The target is a PK_C domain-containing protein from the tapeworm family Hymenolepididae, and the sequence used here may be just one of its domains. The site spans a helical surface, a neighboring loop and the strand leading to the end of the chain.

Target sequence: SVVSVVTAGPCCPVIAITRHPQVARHLRAYRGLFPFVYTGEKLESWSEDMDMRINAAVTAARRAGIVHPQNNVIIVTGSIAGSGNTNTMQVFQVS

The binder is a nanobody of 113 residues, which starts as: EVQLVESGGGVVQPGGSLRLSCVASRIDSRIVLVAWYRQTPGNQRDWLATIGLFGGTKYADSVKGRFTVSRDNAKNTVYLQMNSLRPEDTALYYCRDEIFDYWGQGTLVTVSS

Predicted starting complex, target first:
Amino acid sequence: SVVSVVTAGPCCPVIAITRHPQVARHLRAYRGLFPFVYTGEKLESWSEDMDMRINAAVTAARRAGIVHPQNNVIIVTGSIAGSGNTNTMQVFQVS
Amino acid sequence: EVQLVESGGGVVQPGGSLRLSCVASRIDSRIVLVAWYRQTPGNQRDWLATIGLFGGTKYADSVKGRFTVSRDNAKNTVYLQMNSLRPEDTALYYCRDEIFDYWGQGTLVTVSS
């Protein structure tokens, strides 16, 4: 579950990527968390799949005014094809 | 104040190789989505290749098989390896942050016998 890795700190936006609208709806209850529902097809290459999801989510966040250049951003995602609770968390400053 | 700096351009003979670099001004930041473009005088910038944070790549048909984009996240640097260069590859080469639409200043590549 993506929820298990969410931080409560307001120091930087947290973008939580999910394929499930119900999960996104639940995640909206957390302050500072910005859920993003990714509807693209799963790609066979893990790196290409992760990049597509991250690129879509960060682009949407930029357009919504949530992310600006030089922000620190936490990205949280779970694997659909994996163990069901596999999460990836990356902390980076966008340029 | 994000800046992208291209380097590695120069003069090379047909069939030669060059490696271009694109470095973000801040080493502690990550460029999520980076693309390479090139421009000849009087023309619009042409997209060449794109690389994401986890190494996913895409290439324009015109350079597929000859150019390779890669990245070293520890150095916050993206590379464009250009092989089998042709006179038609002569251009000003730019890297671009595709998320925030920032361009570098460009590096000139001249392929001439």

Numbering is sequential along each chain and follows no antibody scheme. On the target, the helical part of the site lies between W46 and R62, the loop between V67 and N72, and the terminal stretch between F92 and S95. All structures and binding effects here are computed predictions, not experimental findings.

## Trial 1: I99V

The interaction made by the I99V variant is predicted to lose strength against the running best, which is the starting design. The substitution shortens a CDR3 side chain by one carbon. Neither design can be placed reliably on the target, so contacts cannot explain the difference. The binder keeps I99.

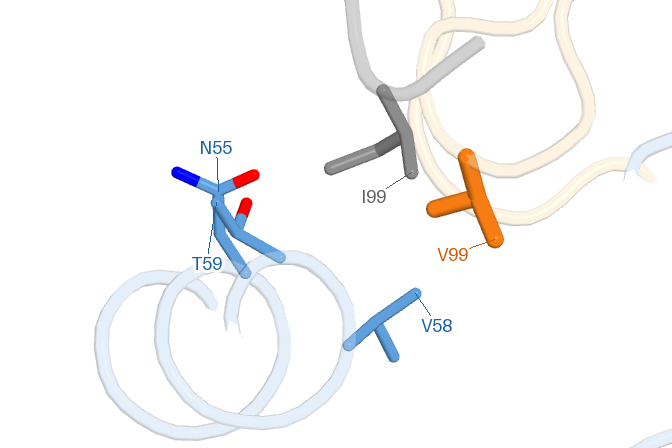
I99V is shown with the old side chain in gray, the new one in orange, and target N55, V58 and T59 in blue. These views use one predicted model apiece and draw its polar contacts as dashes; the discussion ignores those that don't recur across predictions.

## Trial 2: S29G

If the binder takes on S29G, its engagement with the target will likely be enhanced. The complex now has a defined arrangement, in which the backbone of this CDR1 residue hydrogen bonds to target S95. Glycine takes little room and allows unusual backbone angles, and either property may help the loop approach. S29G is carried forward.

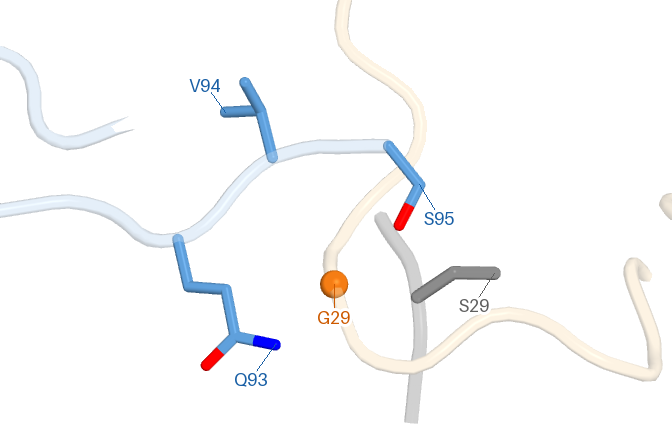
S29G is shown with target Q93, V94 and S95.

## Trial 3: L53H and Y102F

Once L53H and Y102F are made, the modelled interaction is severely undermined. In the running best, the backbone of L53 in CDR2 hydrogen bonds to target D51, and Y102 in CDR3 rests against target P69. The variant has no dependable placement, and this trial alone cannot divide the blame. Both substitutions are dropped.

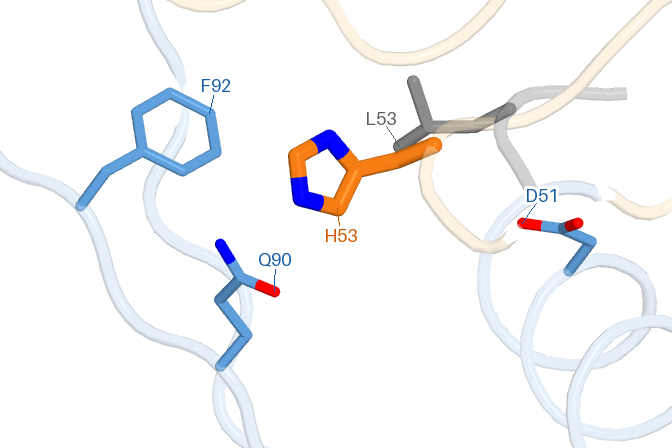
L53H is shown with target D51, Q90 and F92.

## Trial 4: L33M

Applied to the running best, L33M is predicted to strongly disfavor binding. L33 in CDR1 lies against target N55, whereas with methionine the binder's position becomes uncertain. Both side chains are hydrophobic, so leucine's compact, branched shape may be what matters. L33 stays.

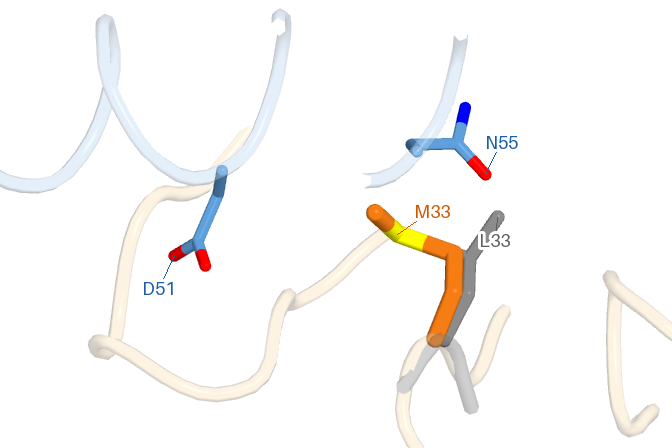
L33M is shown with target D51 and N55.

## Trial 5: D28T and G56S

For the variant with D28T and G56S, the predicted affinity improves greatly. In CDR1, D28 only grazes target N72, Q93 and S95, while threonine forms a hydrogen bond to N72. In CDR2, serine keeps glycine's backbone hydrogen bond to target D51, adds one through its side chain, and sits against target E48 and D51.

A small hydroxyl-bearing side chain suits an amide or carboxylate partner, so either substitution could contribute. Both join the running best.

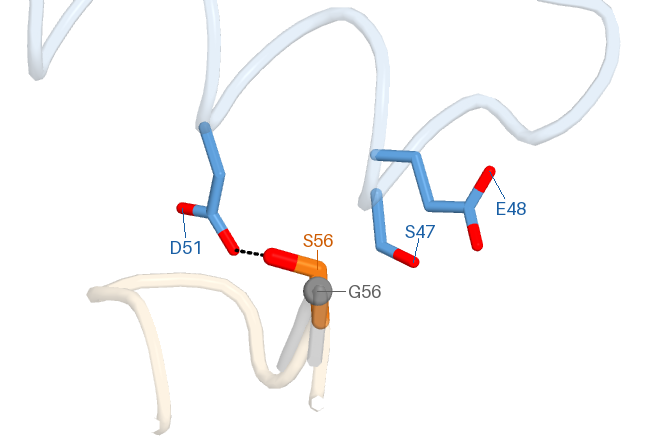
G56S is shown with target S47, E48 and D51.

## Trial 6: G29D and G52D

When you put G29D and G52D into the binder, computed affinity falls sharply. Beforehand, the G29 backbone bonds to target S95, and G52 in CDR2 just brushes target D51. Afterward, no clear binding arrangement remains. Aspartate may crowd position 29, or repel target D51 from position 52, but the effects are not separated. Both glycines stay.

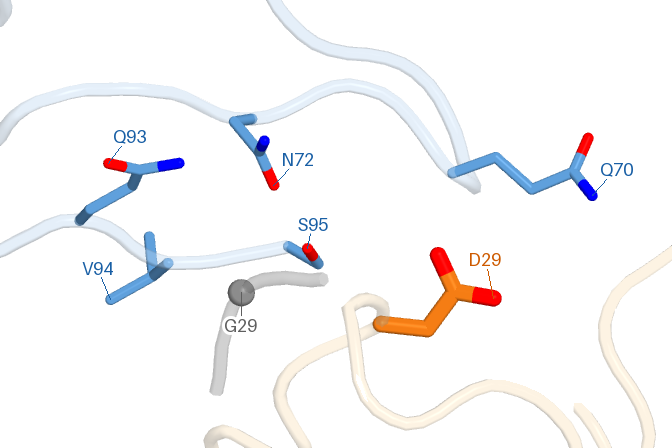
G29D is overlaid on the earlier design's pose, with target Q70, N72 and Q93 to S95.

## Trial 7: R30L and F100W

With R30L and F100W, the predicted interaction roughly keeps the strength of the running best. R30 in CDR1 pairs backbone to backbone with target S95, and leucine does so with both Q93 and S95. Such bonds do not use the side chain, which may be why the charge is dispensable. In CDR3, tryptophan covers the same target residues as phenylalanine: R62, V67, H68 and P69. Neither substitution is kept.

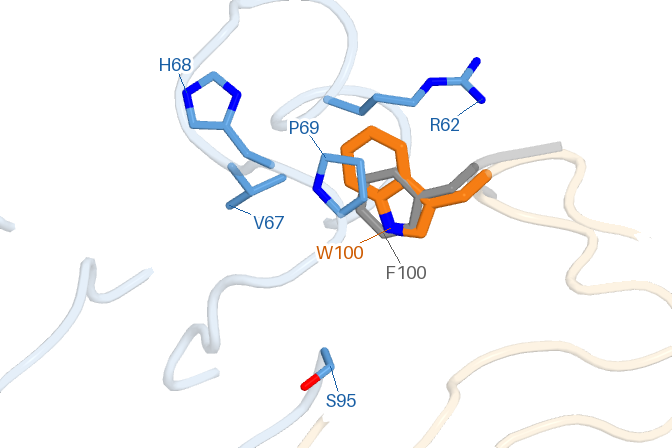
F100W is shown with target R62, V67, H68, P69 and S95.

## Trial 8: S56I

If the binder takes on S56I, its engagement will likely be badly impaired. Isoleucine retains the backbone bond to target D51 and touches target S47 as well as E48 and D51, but serine's side-chain hydrogen bond is gone. A bulky hydrocarbon beside acidic groups seems a poor exchange for a hydroxyl. S56 stays.

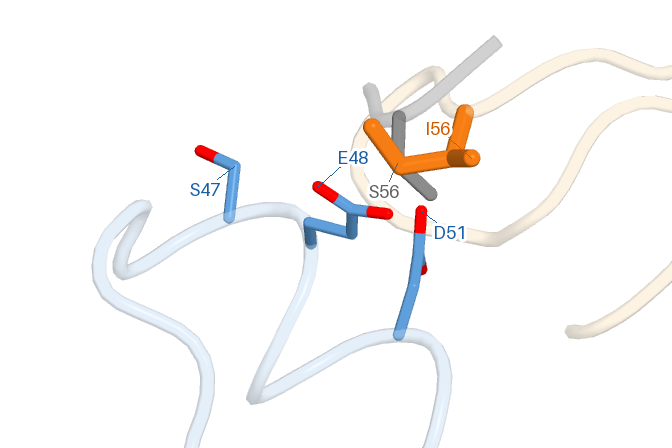
S56I is shown with target S47, E48 and D51.

## Trial 9: F54K

Once F54K is made, the computed interaction is deeply undermined. The binder's F54, in CDR2, nestles among target W46, S47, M50, D51, I54 and F92, with its backbone bonded to D51. The lysine variant cannot be placed with confidence, plausibly because burying a charge in this largely hydrophobic patch is costly. The substitution is dropped.

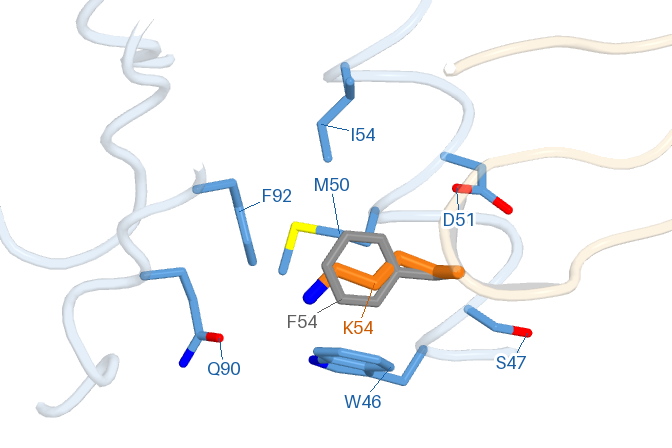
F54K is overlaid on the earlier design's pose, with target residues including W46, M50, I54 and F92.

## Trial 10: Y102M

Applied to the running best, Y102M is predicted to be about neutral for binding. Methionine leans on target P69 as tyrosine does, suggesting that this contact needs no aromatic ring. Elsewhere, the salt bridge between binder D101 and target R62 disappears without evident net cost. The running best is unchanged.

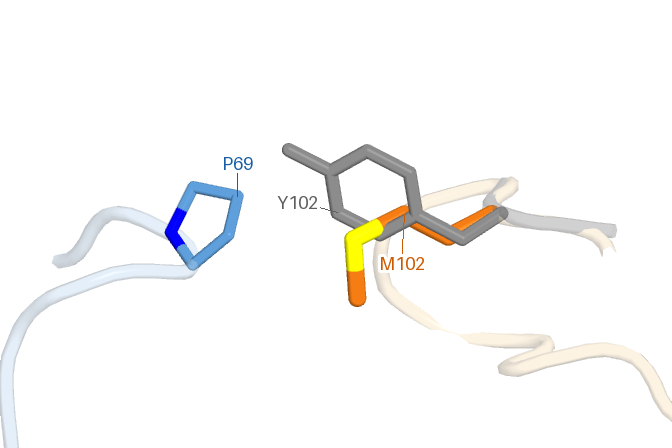
Y102M is shown with target P69.

## Trial 11: Y102L

For the Y102L variant, the expected affinity holds about steady. Leucine also meets target P69, and the binder's D101 salt bridge is again lost. Binder V2 gains contact with target P69, and binder I99 with target V58, but these additions bring no clear benefit. Y102 stays.

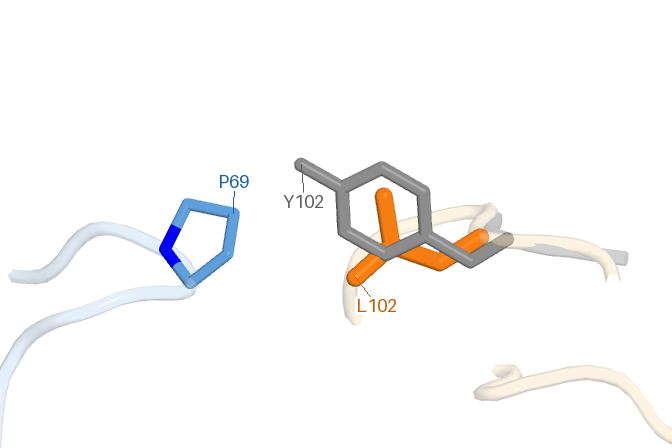
Y102L is shown with target P69.

## Trial 12: F54L

When you put F54L into the binder, predicted affinity rises. Leucine gives up phenylalanine's contact with target I54 but keeps target W46, S47, M50, D51 and F92, along with the backbone bond to D51. Next door, binder L53 now reaches target F92. A smaller side chain that is still hydrophobic may let the two neighbors fit the patch better together. F54L is carried forward.

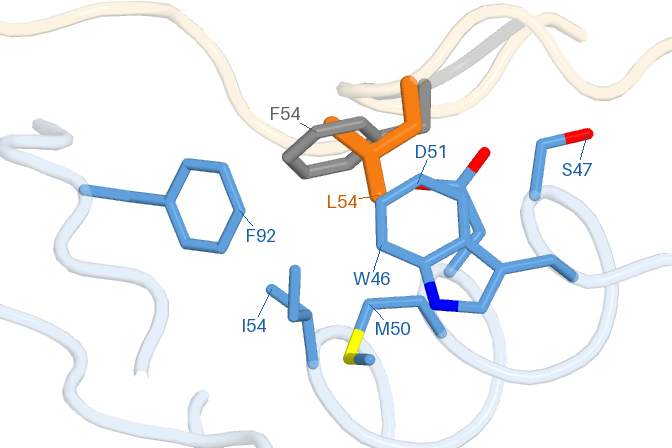
F54L is shown with target W46, S47, M50, D51, I54 and F92.

## Trial 13: R30N

The interaction made by the R30N variant is predicted to lose much strength against the running best. By now, the R30 backbone pairs with target Q93 and S95. Asparagine holds no lasting contact, the binder shifts, and framework residue V2 leaves target Q70.

Since leucine is tolerated here in trial 7, lost charge is an unlikely cause. Asparagine's weaker preference for an extended backbone may instead disturb the pairing. R30 stays.

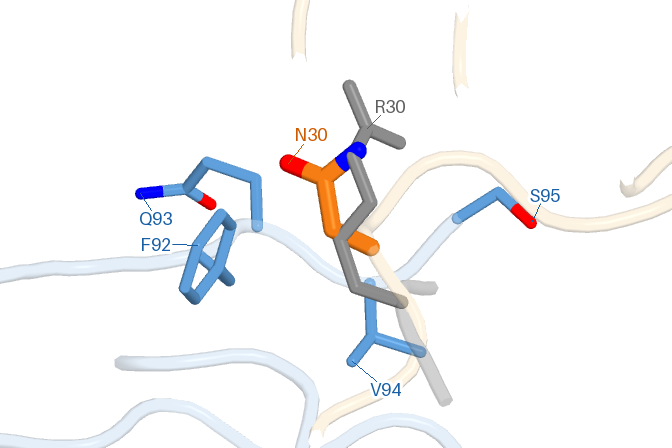
R30N is shown with target F92, Q93, V94 and S95.

## Trial 14: F100W

If the binder takes on F100W alone, its engagement will likely be preserved. Either ring lies against target R62, V67, H68 and P69, and the variant adds a contact between binder E1 and target Q70. As in trial 7, this surface appears to accept a larger aromatic group without rewarding it. F100 stays.

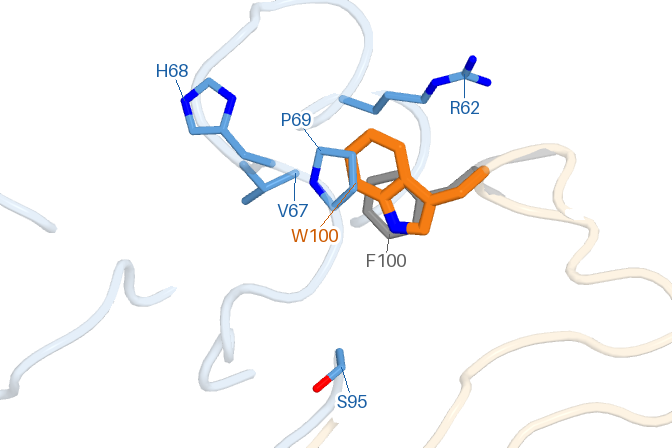
F100W is shown with target R62, V67, H68, P69 and S95.

## Trial 15: L53E

Once L53E is made, the modelled interaction is greatly weakened. Binder L53 sets its side chain against target I54 and F92 while its backbone bonds to target D51. With glutamate, no convincing complex emerges. A carboxylate probably suits neither the hydrophobic neighbors nor the nearby negative charge. L53 stays.

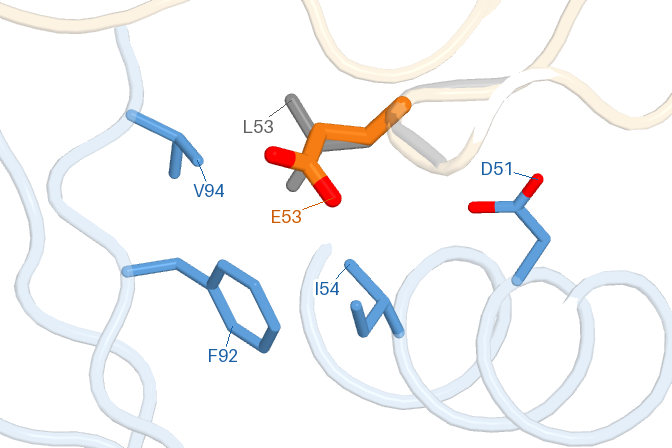
L53E is overlaid on the earlier design's pose, with target D51, I54, F92 and V94.

## Trial 16: S56K

Applied to the running best, S56K is expected to disfavor binding heavily. Serine fits against target E48 and hydrogen bonds to target D51, whereas the lysine variant has no reliable position. A positive charge looks attractive beside these acids, but taken with S56I, the result suggests that small size and hydrogen-bond geometry count for more. S56 stays.

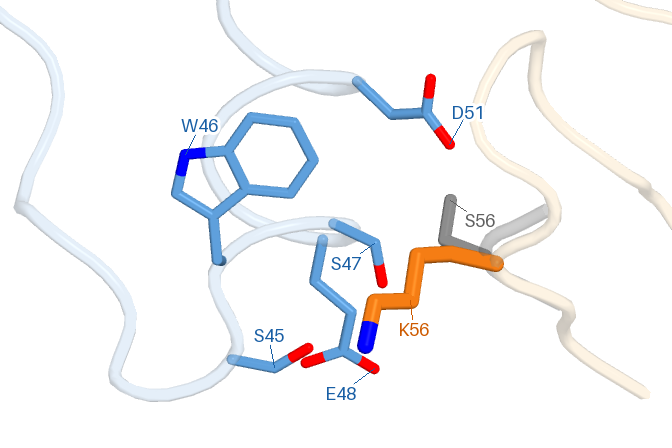
S56K is overlaid on the earlier design's pose, with target S45 to E48 and D51.

## Trial 17: L53H

For the L53H variant, the computed affinity declines steeply. Histidine keeps the backbone bond to target D51 and the contact with F92, but trades contact with target I54 for a hydrogen bond to Q90. Binder V32 and F100 also gain contacts, with target F92 and V94 respectively.

However, binder T28 and G29 lose their hydrogen bonds to target N72, and binder V2 parts from target Q70. Accommodating a polar ring in CDR2 may thus unseat CDR1. This substitution could also account for trial 3, although the background differs. L53 stays.

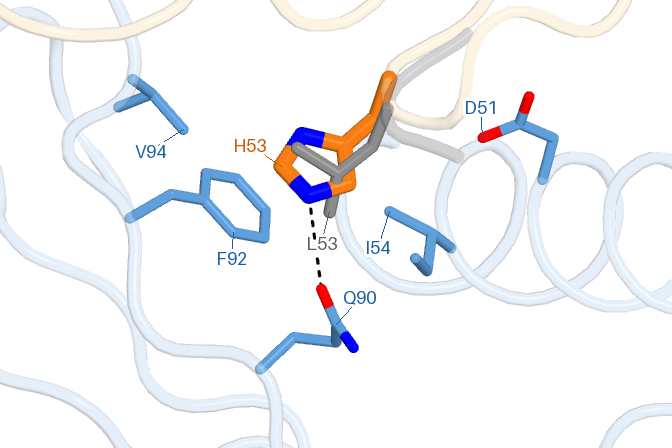
L53H is shown with target D51, I54, Q90, F92 and V94.

## Trial 18: I31K and F100P

When you put I31K and F100P into the binder, predicted affinity falls a long way. I31 in CDR1 only skims target S95, while F100 covers target R62, V67, H68 and P69. The variant's placement is unresolved. Proline removes the aromatic ring and constrains CDR3, and lysine adds a charge to CDR1, so either could be responsible. Neither is kept.

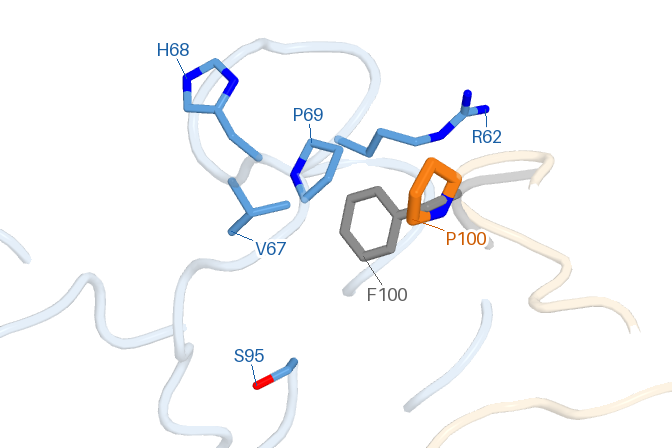
F100P is overlaid on the earlier design's pose, with target R62, V67, H68, P69 and S95.

## What the target wants

The overall best design carries D28T, S29G, F54L and G56S. It is predicted to bind far better than the start, with moderate confidence in the modelled interface.

Final sequence: EVQLVESGGGVVQPGGSLRLSCVASRITGRIVLVAWYRQTPGNQRDWLATIGLLGSTKYADSVKGRFTVSRDNAKNTVYLQMNSLRPEDTALYYCRDEIFDYWGQGTLVTVSS

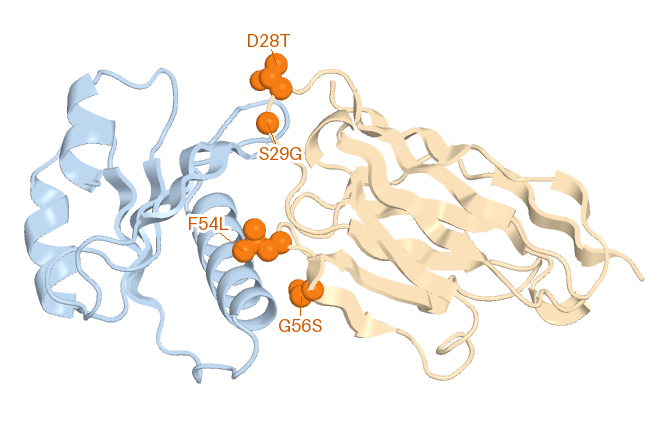
The final complex has the target in pale blue, the binder in pale orange, and side chains that differ from the start as orange spheres.

In CDR2, the predictions favor leucines at 53 and 54 against the target's hydrophobic patch of W46, M50, I54 and F92. The binder's backbone from 53 to 56 bonds to target D51, supported by a small hydroxyl side chain at 56. They disfavor glutamate or histidine at 53, lysine at 54, and bulky residues at 56.

In CDR1, they favor a backbone that can pair with target Q93 and S95, with glycine at 29 and arginine or possibly leucine at 30, but not asparagine. Threonine at 28 offers a hydrogen bond to target N72, though its benefit is not isolated, and leucine is preferred to methionine at 33.

In CDR3, they favor keeping an aromatic residue at 100 against target R62 and the adjoining loop, while 102 accepts tyrosine, methionine or leucine against target P69. Finally, they argue against the combinations G29D with G52D and I31K with F100P.